# Substitutions in an antibody Fv against a deazaflavin-dependent oxidoreductase

The target was a nitroreductase family deazaflavin-dependent oxidoreductase from Actinomycetes.

Target sequence: MADLFVNVLRGHQWLYEKSGGLVGHRLLFGNPTLLLRTVGRKSGKDRTNALTYARDGKDYLVTASNGGSVRPPGWLANVKAKGDCEIQVGSERIAVTGRATYPDDPEYARRWALVDKVNGGRYSAYQEKTSRPIAVVVLSPR

Starting Fv, numbered sequentially along each chain: VH: EVQLVESGGGLVKPGGSLKLSCAASGFGPNFPYESWVRQTPEKRLEWVAMIRLDRGKKYYPDSVKGRFTISRDNAKNTLYLQMSSLRSEDTAMYYCARAGPTKFFKYWGQGTLVTVSA VL: DIQMTQSPASQSASLGESVTITCLASQTISYNLAWYQQKPGKSPQLLIYAASFLADGVPSRFSGSGSGTKFSFKISSLQAEDFVSYYCQQAYNNVFTFGGGTKLEIK

The predicted pose of the binder on its target:
């Protein structure tokens, strides 16, 4: 079940990337999706991840849920190592600075609610599967 | 079906001690915030203790600090409140409550009554 | 500790009317406020979290707004089951406080 879901996400990411954002930016569950491009913390290689996002004013919000896995997604470490990264929303590429936030941030609950609502409450279900607090990453345009 | 069930309430004299339990069932691996909240006879809600599951840190208001101790048994998925040096103003219905990382209590038990009187 | 001043302490209203309950925080709490309903003999139930988001299964006649220090909770088109007690709660830090409560009574 989890492996099938991961494969669907990889297919969605491939289509989104290969079409230049013309196809696939709302494929999975109809949710708005961005491509996050980071530099691998250890490898130095470019990495791309398709993530559901919400808006918070000028900022884009994504979660580091990794489907409720006990381990955070690898891209979170990449953002923490180098906050300056790029997103793609549809066909538009945007330079951003990423900042991971956790429950001690006074805006965490509000931002969590924004992104969880976009994902139909699925992130709250994922949080029940792991003891780690799931980061909400704020992607601010530069 | 998630459920929180408190137990251990009763009548106790001032200066006495009592240990409350809250058994949890139907929950996933963890909720990071577990609390005891009491409701006085005047219907005021007062938070009295919290434990963060991810770090084990414990928090108390000044009104009970030094007298109340929150703890849990992870194997039994059970939360405890050890109360000592009890006073008449500690008389209340004691609820256990759980919150996710947003710290809003989505799940509550039905409560256990503690009466402190001579 | 962050003090939460909830008003009014009681409110009378008729079926179909709207009511507004207010909570004031002694310092900014950003959006870190919840509203709870408590029926007689029952534990509190979460209605609104993060100032304005409805909890699952909560009817849309309930709403919340505000940020910083001033927060409002509104019930539109009051139903018979709404004439119970309501509490706000701040979650800004790890020392939680509740408002004093509002008992809503049918006129």
């Amino acid at each position: 079940m989890a492996d099938l879901f991961v494969n669907v996400l990889r297919g969605h990411q491939w289509l989104y990337e290969k079409s230049g954002g013309l196809v696939g930016h709302r494929l999975l569950f109809g949710n708005p999706t961005l491509l996050l491009r980071t530099v691998g913390r250890k490898s130095g290689k470019d990495r791309t991840n398709a993530l559901t996002y919400a808006r918070d004013g000028k900022d884009y919000l994504v979660t580091a849920s990794n489907g409720g896995s006990v381990r955070p997604p690898g891209w979170l470490a990449n953002v923490k190592a180098k906050g300056d990264c790029e997103i793609q929303v549809g066909s538009e590429r945007i330079a951003v600075t990423g900042r991971a936030t956790y429950p001690d941030d006074p805006e965490y609950a509000r931002r969590w609610a924004l992104v969880d609502k976009v994902n139909g409450g699925r992130y709250s279900a994922y949080q029940e599967k792991t003891s780690r607090p799931i980061a909400v990453v704020v992607l601010s345009p530069r | 079906e998630v459920q929180l069930v408190e137990s251990g309430g009763g009548l106790v004299k001032p200066g006495g001690s009592l240990k409350l339990s809250c058994a949890a069932s139907g929950f996933g691996p963890n909720f990071p915030y577990e609390s005891w909240v009491r409701q006085t006879p005047e219907k005021r809600l007062e938070w009295v203790a919290m434990i963060r599951l991810d770090r084990g840190k414990k928090y108390y208001p000044d009104s009970v600090k030094g007298r109340f101790t929150i703890s849990r048994d992870n194997a039994k998925n059970t939360l405890y409140l050890q109360m000592s040096s009890l006073r008449s103003e500690d008389t209340a219905m004691y609820y256990c409550a759980r919150a996710g990382p947003t710290k809003f209590f989505k799940y509550w038990g039905q409560g256990t009554l503690v009466t402190v009187s001579a | 500790d962050i003090q939460m001043t909830q008003s009014p302490a009681s409110q009378s209203a008729s079926l179909g009317e709207s009511v507004t309950i207010t909570c004031l925080a002694s310092q900014t709490i950003s959006y870190n406020l919840a509203w709870y309903q408590q029926k007689p003999g029952k534990s509190p139930q979460l209605l609104i979290y993060a100032a304005s988001f409805l909890a699952d299964g909560v009817p849309s006649r309930f709403s919340g707004s505000g940020s910083g220090t001033k927060f409002s909770f509104k019930i539109s088109s009051l139903q018979a089951e709404d004439f119970v007690s309501y509490y706000c709660q701040q979650a800004y830090n790890n020392v939680f406080t509740f408002g004093g409560g509002t008992k809503l009574e049918i006129k």

All structures and binding effects were predicted by computation, and none was measured.

## Trial 1

With VH p.Pro101Asn, binding was predicted to be better, and this variant became the parent, the best design so far. In CDR-H3, proline had rested against target Pro103 and Gln127. Asparagine packed against target Tyr108, Trp112 and Gln127 and hydrogen-bonded to Tyr108. That bond, which proline's side chain cannot make, may have helped, although contacts also shifted elsewhere.

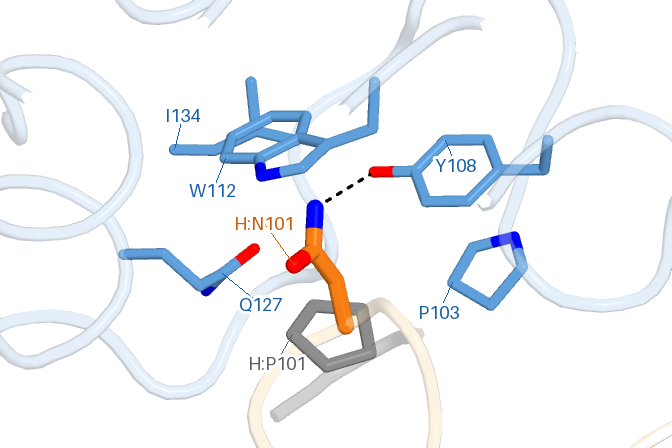
VH p.Pro101Asn, old side chain gray and new orange, with target Tyr108, Trp112 and Gln127 in blue. Here and below, any dashes link polar atoms that lie close in one sampled model; a bond that most other predictions lack is treated as absent in the text.

## Trial 2

Together, VH p.Tyr33Phe and VL p.Phe53Asp were expected to weaken binding greatly, so the parent stayed. VH Tyr33 had touched target Pro103, and VL Phe53 had covered target Ala113 and Leu114. The variant could not be placed reliably. A carboxylate plausibly suited that nonpolar patch poorly, but the lost tyrosine hydroxyl could also have mattered.

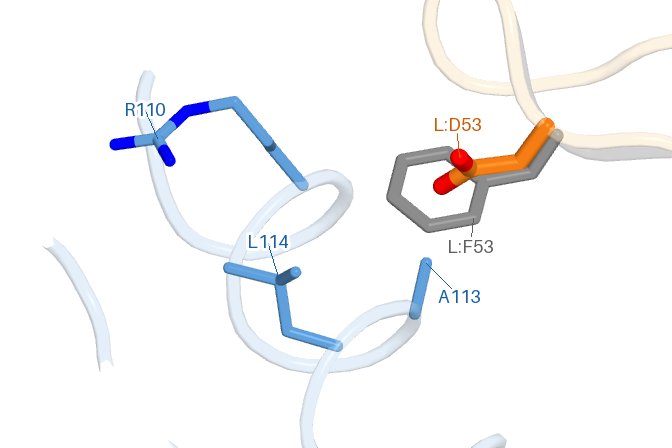
VL p.Phe53Asp overlaid on the parent's pose, with target Arg110, Ala113 and Leu114.

## Trial 3

After VH p.Phe31Tyr and VL p.Ser30Gly, the modelled binder held on far more loosely than the parent. Phenylalanine had packed against target Glu128, which tyrosine only grazed. Glycine gave up serine's hydrogen bond to target Glu107. Either loss could have been responsible, and neither substitution was kept.

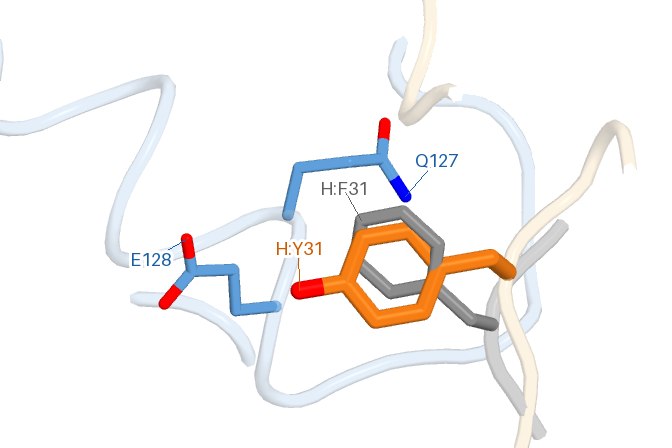
VH p.Phe31Tyr with target Gln127 and Glu128.

## Trial 4

When VH p.Asn101Phe and VH p.Thr102Phe were made, predicted binding was far poorer, and both were dropped. The asparagine had bonded to target Tyr108, while the threonine had fitted against target Ala109 and Trp112. No dependable binding arrangement emerged, perhaps because two bulky rings could not fit against this helix.

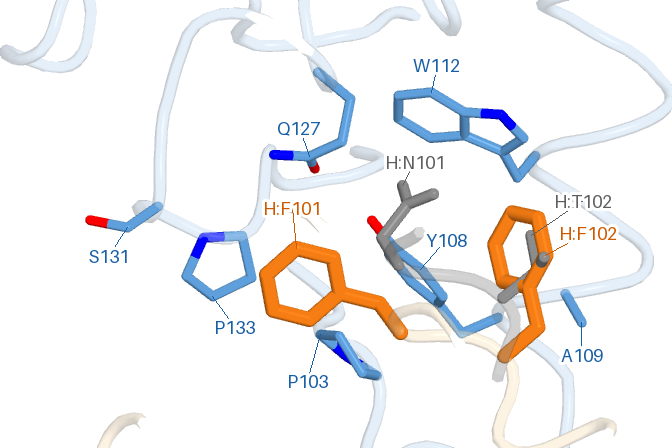
VH p.Asn101Phe and p.Thr102Phe with target Tyr108, Ala109, Trp112 and Gln127.

## Trial 5

The pair VH p.Gly28Ile and VL p.Asn94Arg was expected to leave binding about unchanged and was not adopted. Neither residue at VH 28 engaged the target steadily. In CDR-L3, arginine turned a glancing contact with target Asp104 into a salt bridge. VH Pro29 and Asn30 gained contacts with target Glu128, but VH Phe104 left target Ala109, possibly offsetting the gains.

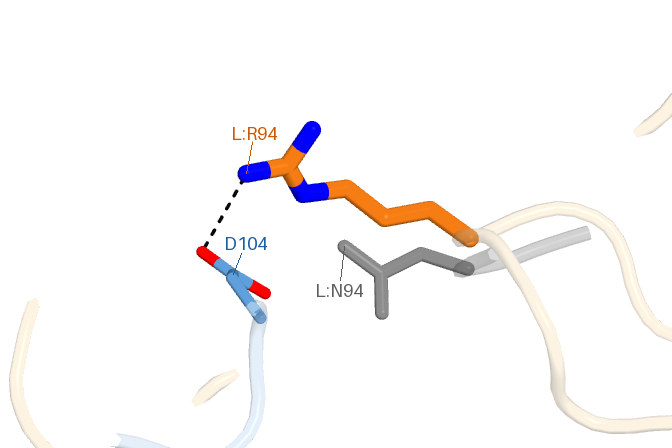
VL p.Asn94Arg with target Asp104.

## Trial 6

After VH p.Asn101Thr, the computed hold was looser, so asparagine stayed. Threonine kept the packing and the hydrogen bond to target Tyr108, and even added a bond to target Gln127. The contacts did not explain the decline, showing that an extra hydrogen bond need not improve a prediction.

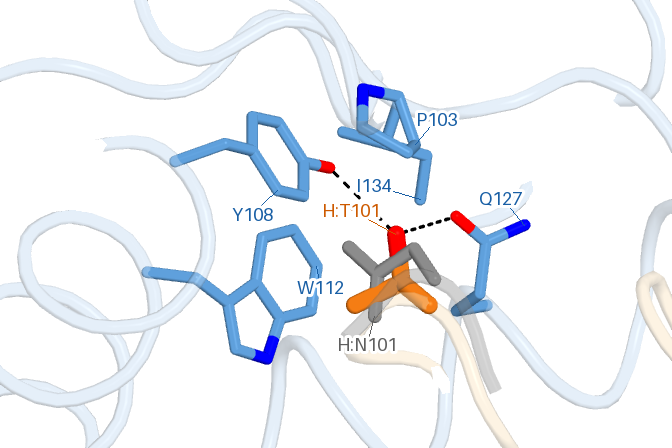
VH p.Asn101Thr with target Tyr108, Trp112 and Gln127.

## Trial 7

With VH p.Phe31Lys and VH p.Tyr107Asn, predicted binding was comparable, and the parent remained. Lysine replaced phenylalanine's packing against target Glu128 with a salt bridge. However, that glutamate lost its hydrogen bond from VH Tyr107 and its bridge to VH Lys106. It seemed to have traded partners without net benefit.

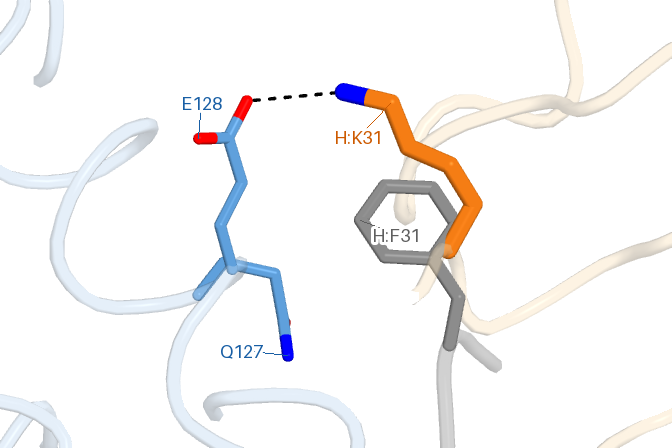
VH p.Phe31Lys with target Gln127 and Glu128.

## Trial 8

Combining VH p.Asn30Ala and VH p.Glu34Gln was expected to strengthen binding, and both entered the parent. In CDR-H1, asparagine had only brushed target Thr130 and Ser131, whereas the smaller alanine settled against Ser131. VH 34 had no stable target contact before or after, though removing its charge might have helped indirectly against this acidic site. Neither substitution was tried alone.

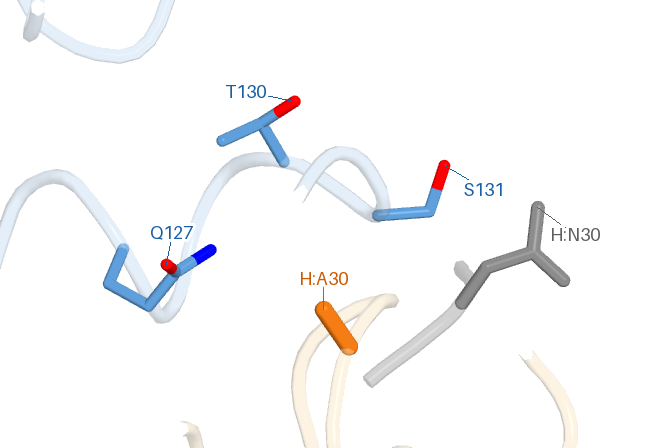
VH p.Asn30Ala with target Gln127, Thr130 and Ser131.

## Trial 9

After VL p.Ser30Ala and VL p.Asn32Gly, the binder was predicted to hold on much more loosely, and both were discarded. In CDR-L1, serine had hydrogen-bonded to target Glu107, and asparagine to the backbone of target Pro106. The variant's placement was uncertain, but removing both polar side chains probably deprived this loop of its anchors.

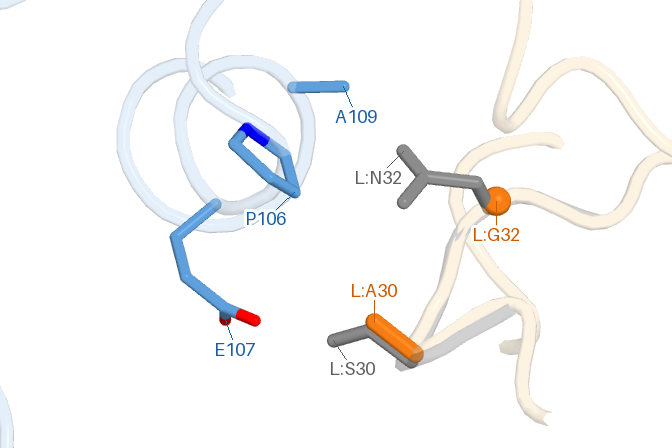
VL p.Ser30Ala and p.Asn32Gly overlaid on the parent's pose, with target Pro106, Glu107 and Ala109.

## Trial 10

With VL p.Tyr92Trp, computed binding was comparable, and tyrosine was retained. Both rings lay against target Pro106. Aromatic faces pair well with proline, and the larger one apparently added little at this CDR-L3 position.

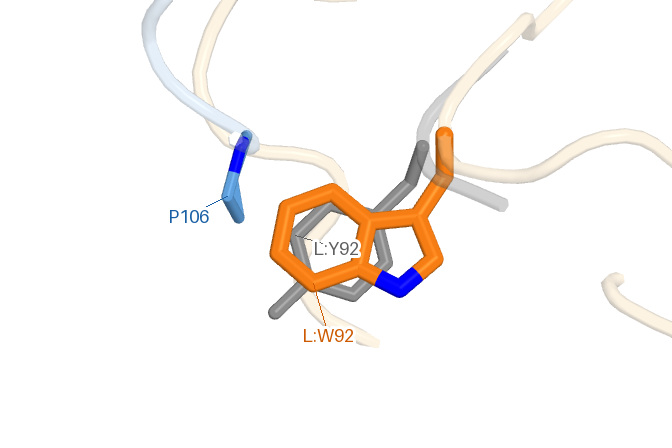
VL p.Tyr92Trp with target Pro106.

## Trial 11

Together, VL p.Tyr31His and VL p.Phe53Trp were expected to weaken binding and were not kept. Histidine preserved tyrosine's packing against target Arg110, while tryptophan still covered target Ala113 and Leu114 and also reached Lys117. Other contacts appeared too, but VH Lys103 lost its salt bridge to target Asp104, which may have outweighed them.

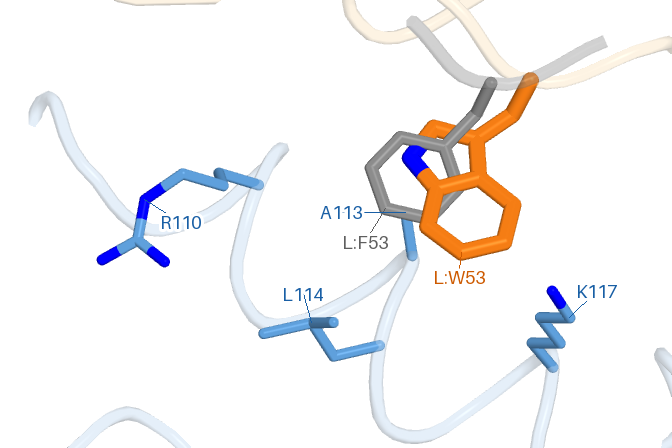
VL p.Phe53Trp with target Arg110, Ala113, Leu114 and Lys117.

## Trial 12

After VH p.Asn101Thr and VL p.Tyr49Val, the modelled grip was looser, so the parent stood. Threonine still bonded to target Tyr108 but exchanged target Trp112 and Gln127 for Pro103 and Pro133. In the VL framework, the shorter valine lost tyrosine's contact with target Ala113. Threonine alone had already been unfavorable, so valine's share was unclear.

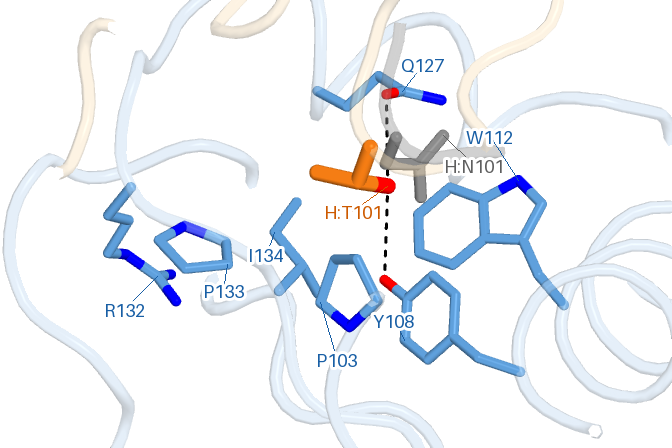
VH p.Asn101Thr with target Pro103, Tyr108, Trp112, Gln127 and Pro133.

## Trial 13

When VH p.Ala30Asn and VH p.Arg55Glu were made, predicted binding was better, and both were carried forward. Alanine had packed against target Ser131; the restored asparagine met Thr130 and formed a backbone-to-backbone hydrogen bond with Ser131. VH Tyr107 also gained packing against target Glu128. In CDR-H2, arginine had made no lasting contact, while glutamate sat near target Asp104, normally a repulsive pairing. The new contacts may have compensated, but neither substitution could be credited alone.

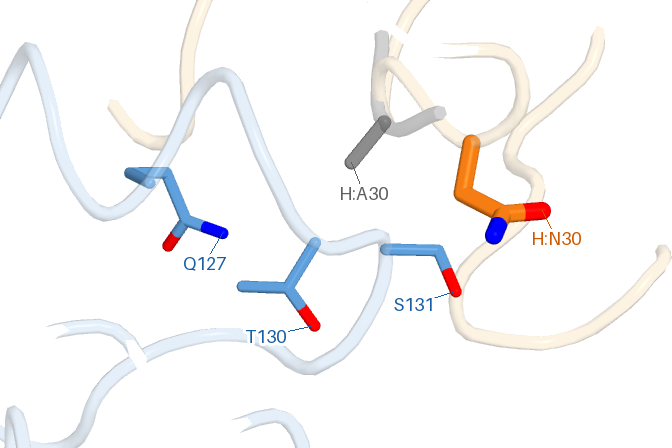
VH p.Ala30Asn with target Gln127, Thr130 and Ser131.

## Trial 14

The CDR-H2 pair VH p.Leu53Ala and VH p.Asp54Gln was expected to weaken binding and was set aside. Alanine lost leucine's faint contact with target Ser131, while glutamine packed against target Pro133, which aspartate had merely skimmed. The cost may have arisen elsewhere, as hydrogen bonds from VH Asn30 to target Ser131 and VH Asn101 to target Tyr108 disappeared.

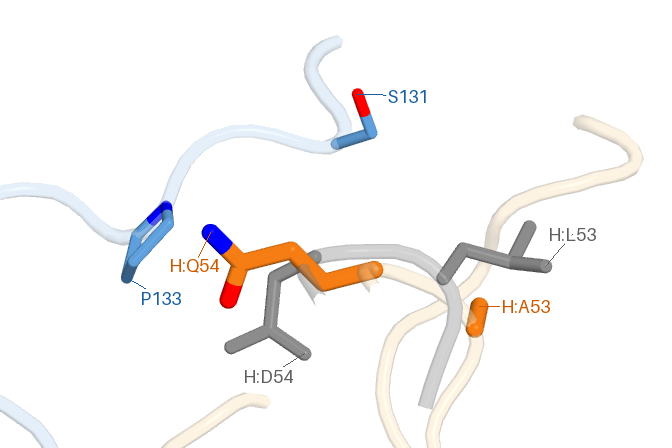
VH p.Leu53Ala and p.Asp54Gln with target Ser131 and Pro133.

## Trial 15

After VL p.Ala55Glu, the binder was predicted to hold on about as tightly as the parent, which was retained. Neither side chain at this CDR-L2 position contacted the target steadily, so the added charge presumably had little to act on.

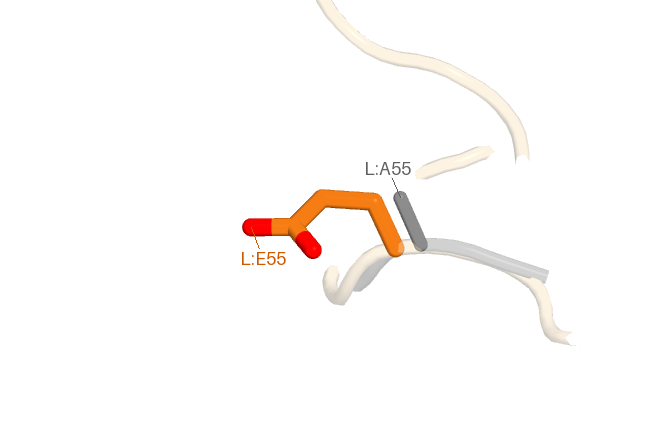
VL p.Ala55Glu, with no target residue near enough to draw.

## Trial 16

With VH p.Phe31Met and VL p.Tyr31Ile, computed binding was far poorer, and both were rejected. Methionine still met target Glu128, and isoleucine kept target Arg110 while adding Ala109, which VH Phe104 lost. With other contacts gained elsewhere, the large drop had no clear explanation. Flat rings may have suited the long glutamate and arginine side chains better than these replacements did.

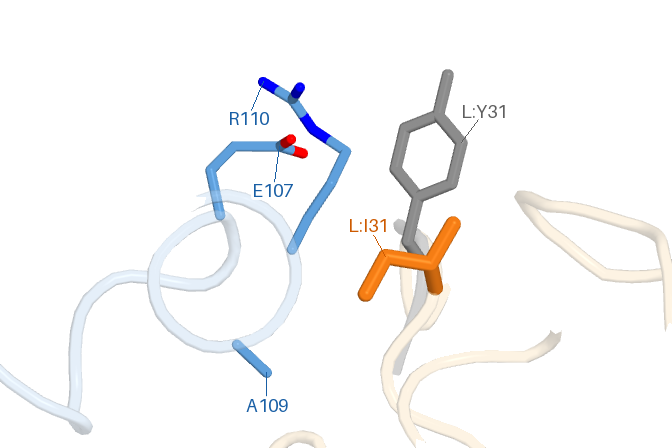
VL p.Tyr31Ile with target Glu107, Ala109 and Arg110.

## The final design

The best design came from trial 13: VH: EVQLVESGGGLVKPGGSLKLSCAASGFGPNFPYQSWVRQTPEKRLEWVAMIRLDEGKKYYPDSVKGRFTISRDNAKNTLYLQMSSLRSEDTAMYYCARAGNTKFFKYWGQGTLVTVSA VL: DIQMTQSPASQSASLGESVTITCLASQTISYNLAWYQQKPGKSPQLLIYAASFLADGVPSRFSGSGSGTKFSFKISSLQAEDFVSYYCQQAYNNVFTFGGGTKLEIK

It carried VH p.Glu34Gln, p.Arg55Glu and p.Pro101Asn, with VH 30 back to its original asparagine. It was predicted to bind far better than the starting Fv, and its interface was modelled with confidence.

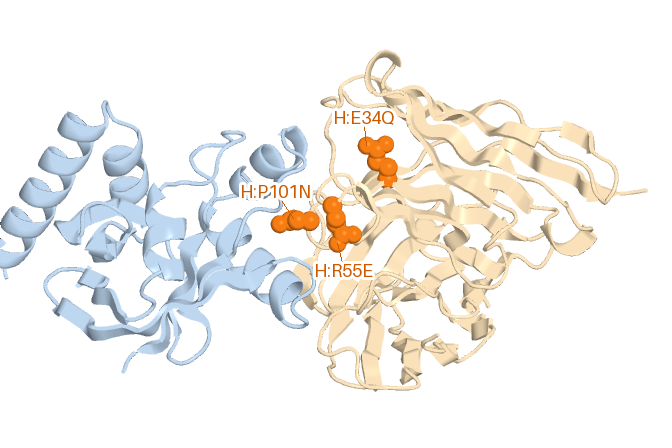
The final complex, target pale blue and binder pale orange, with side chains that differ from the start as orange spheres.

## What this target wanted from a binder

The predictions favored asparagine at VH 101, against target Tyr108, Trp112 and Gln127, the only improvement traced to a single substitution. Beside it, VH Thr102 and Phe104 covered target Ala109. Positive side chains met the target's acids: VH Arg52 and Lys103 at Asp104, and VH Lys106, supported by VH Tyr107, at Glu128. Hydrogen bonds tied VL Ser30 and Asn32 to target Glu107 and Pro106, and the VH Asn30 backbone to target Ser131.

The favored design also kept aromatic residues: VH Phe31 on target Glu128, VL Tyr31 on target Arg110, VL Tyr49 and Phe53 on the nonpolar patch around target Ala113, and VL Tyr92 on target Pro106, where tryptophan served about equally well.

The predictions argued against threonine at VH 101 and, from paired substitutions only, against bulky rings at VH 101 and 102, an acid at VL 53, and removing the polar side chains of CDR-L1. New salt bridges brought no predicted gain when existing contacts were lost alongside them.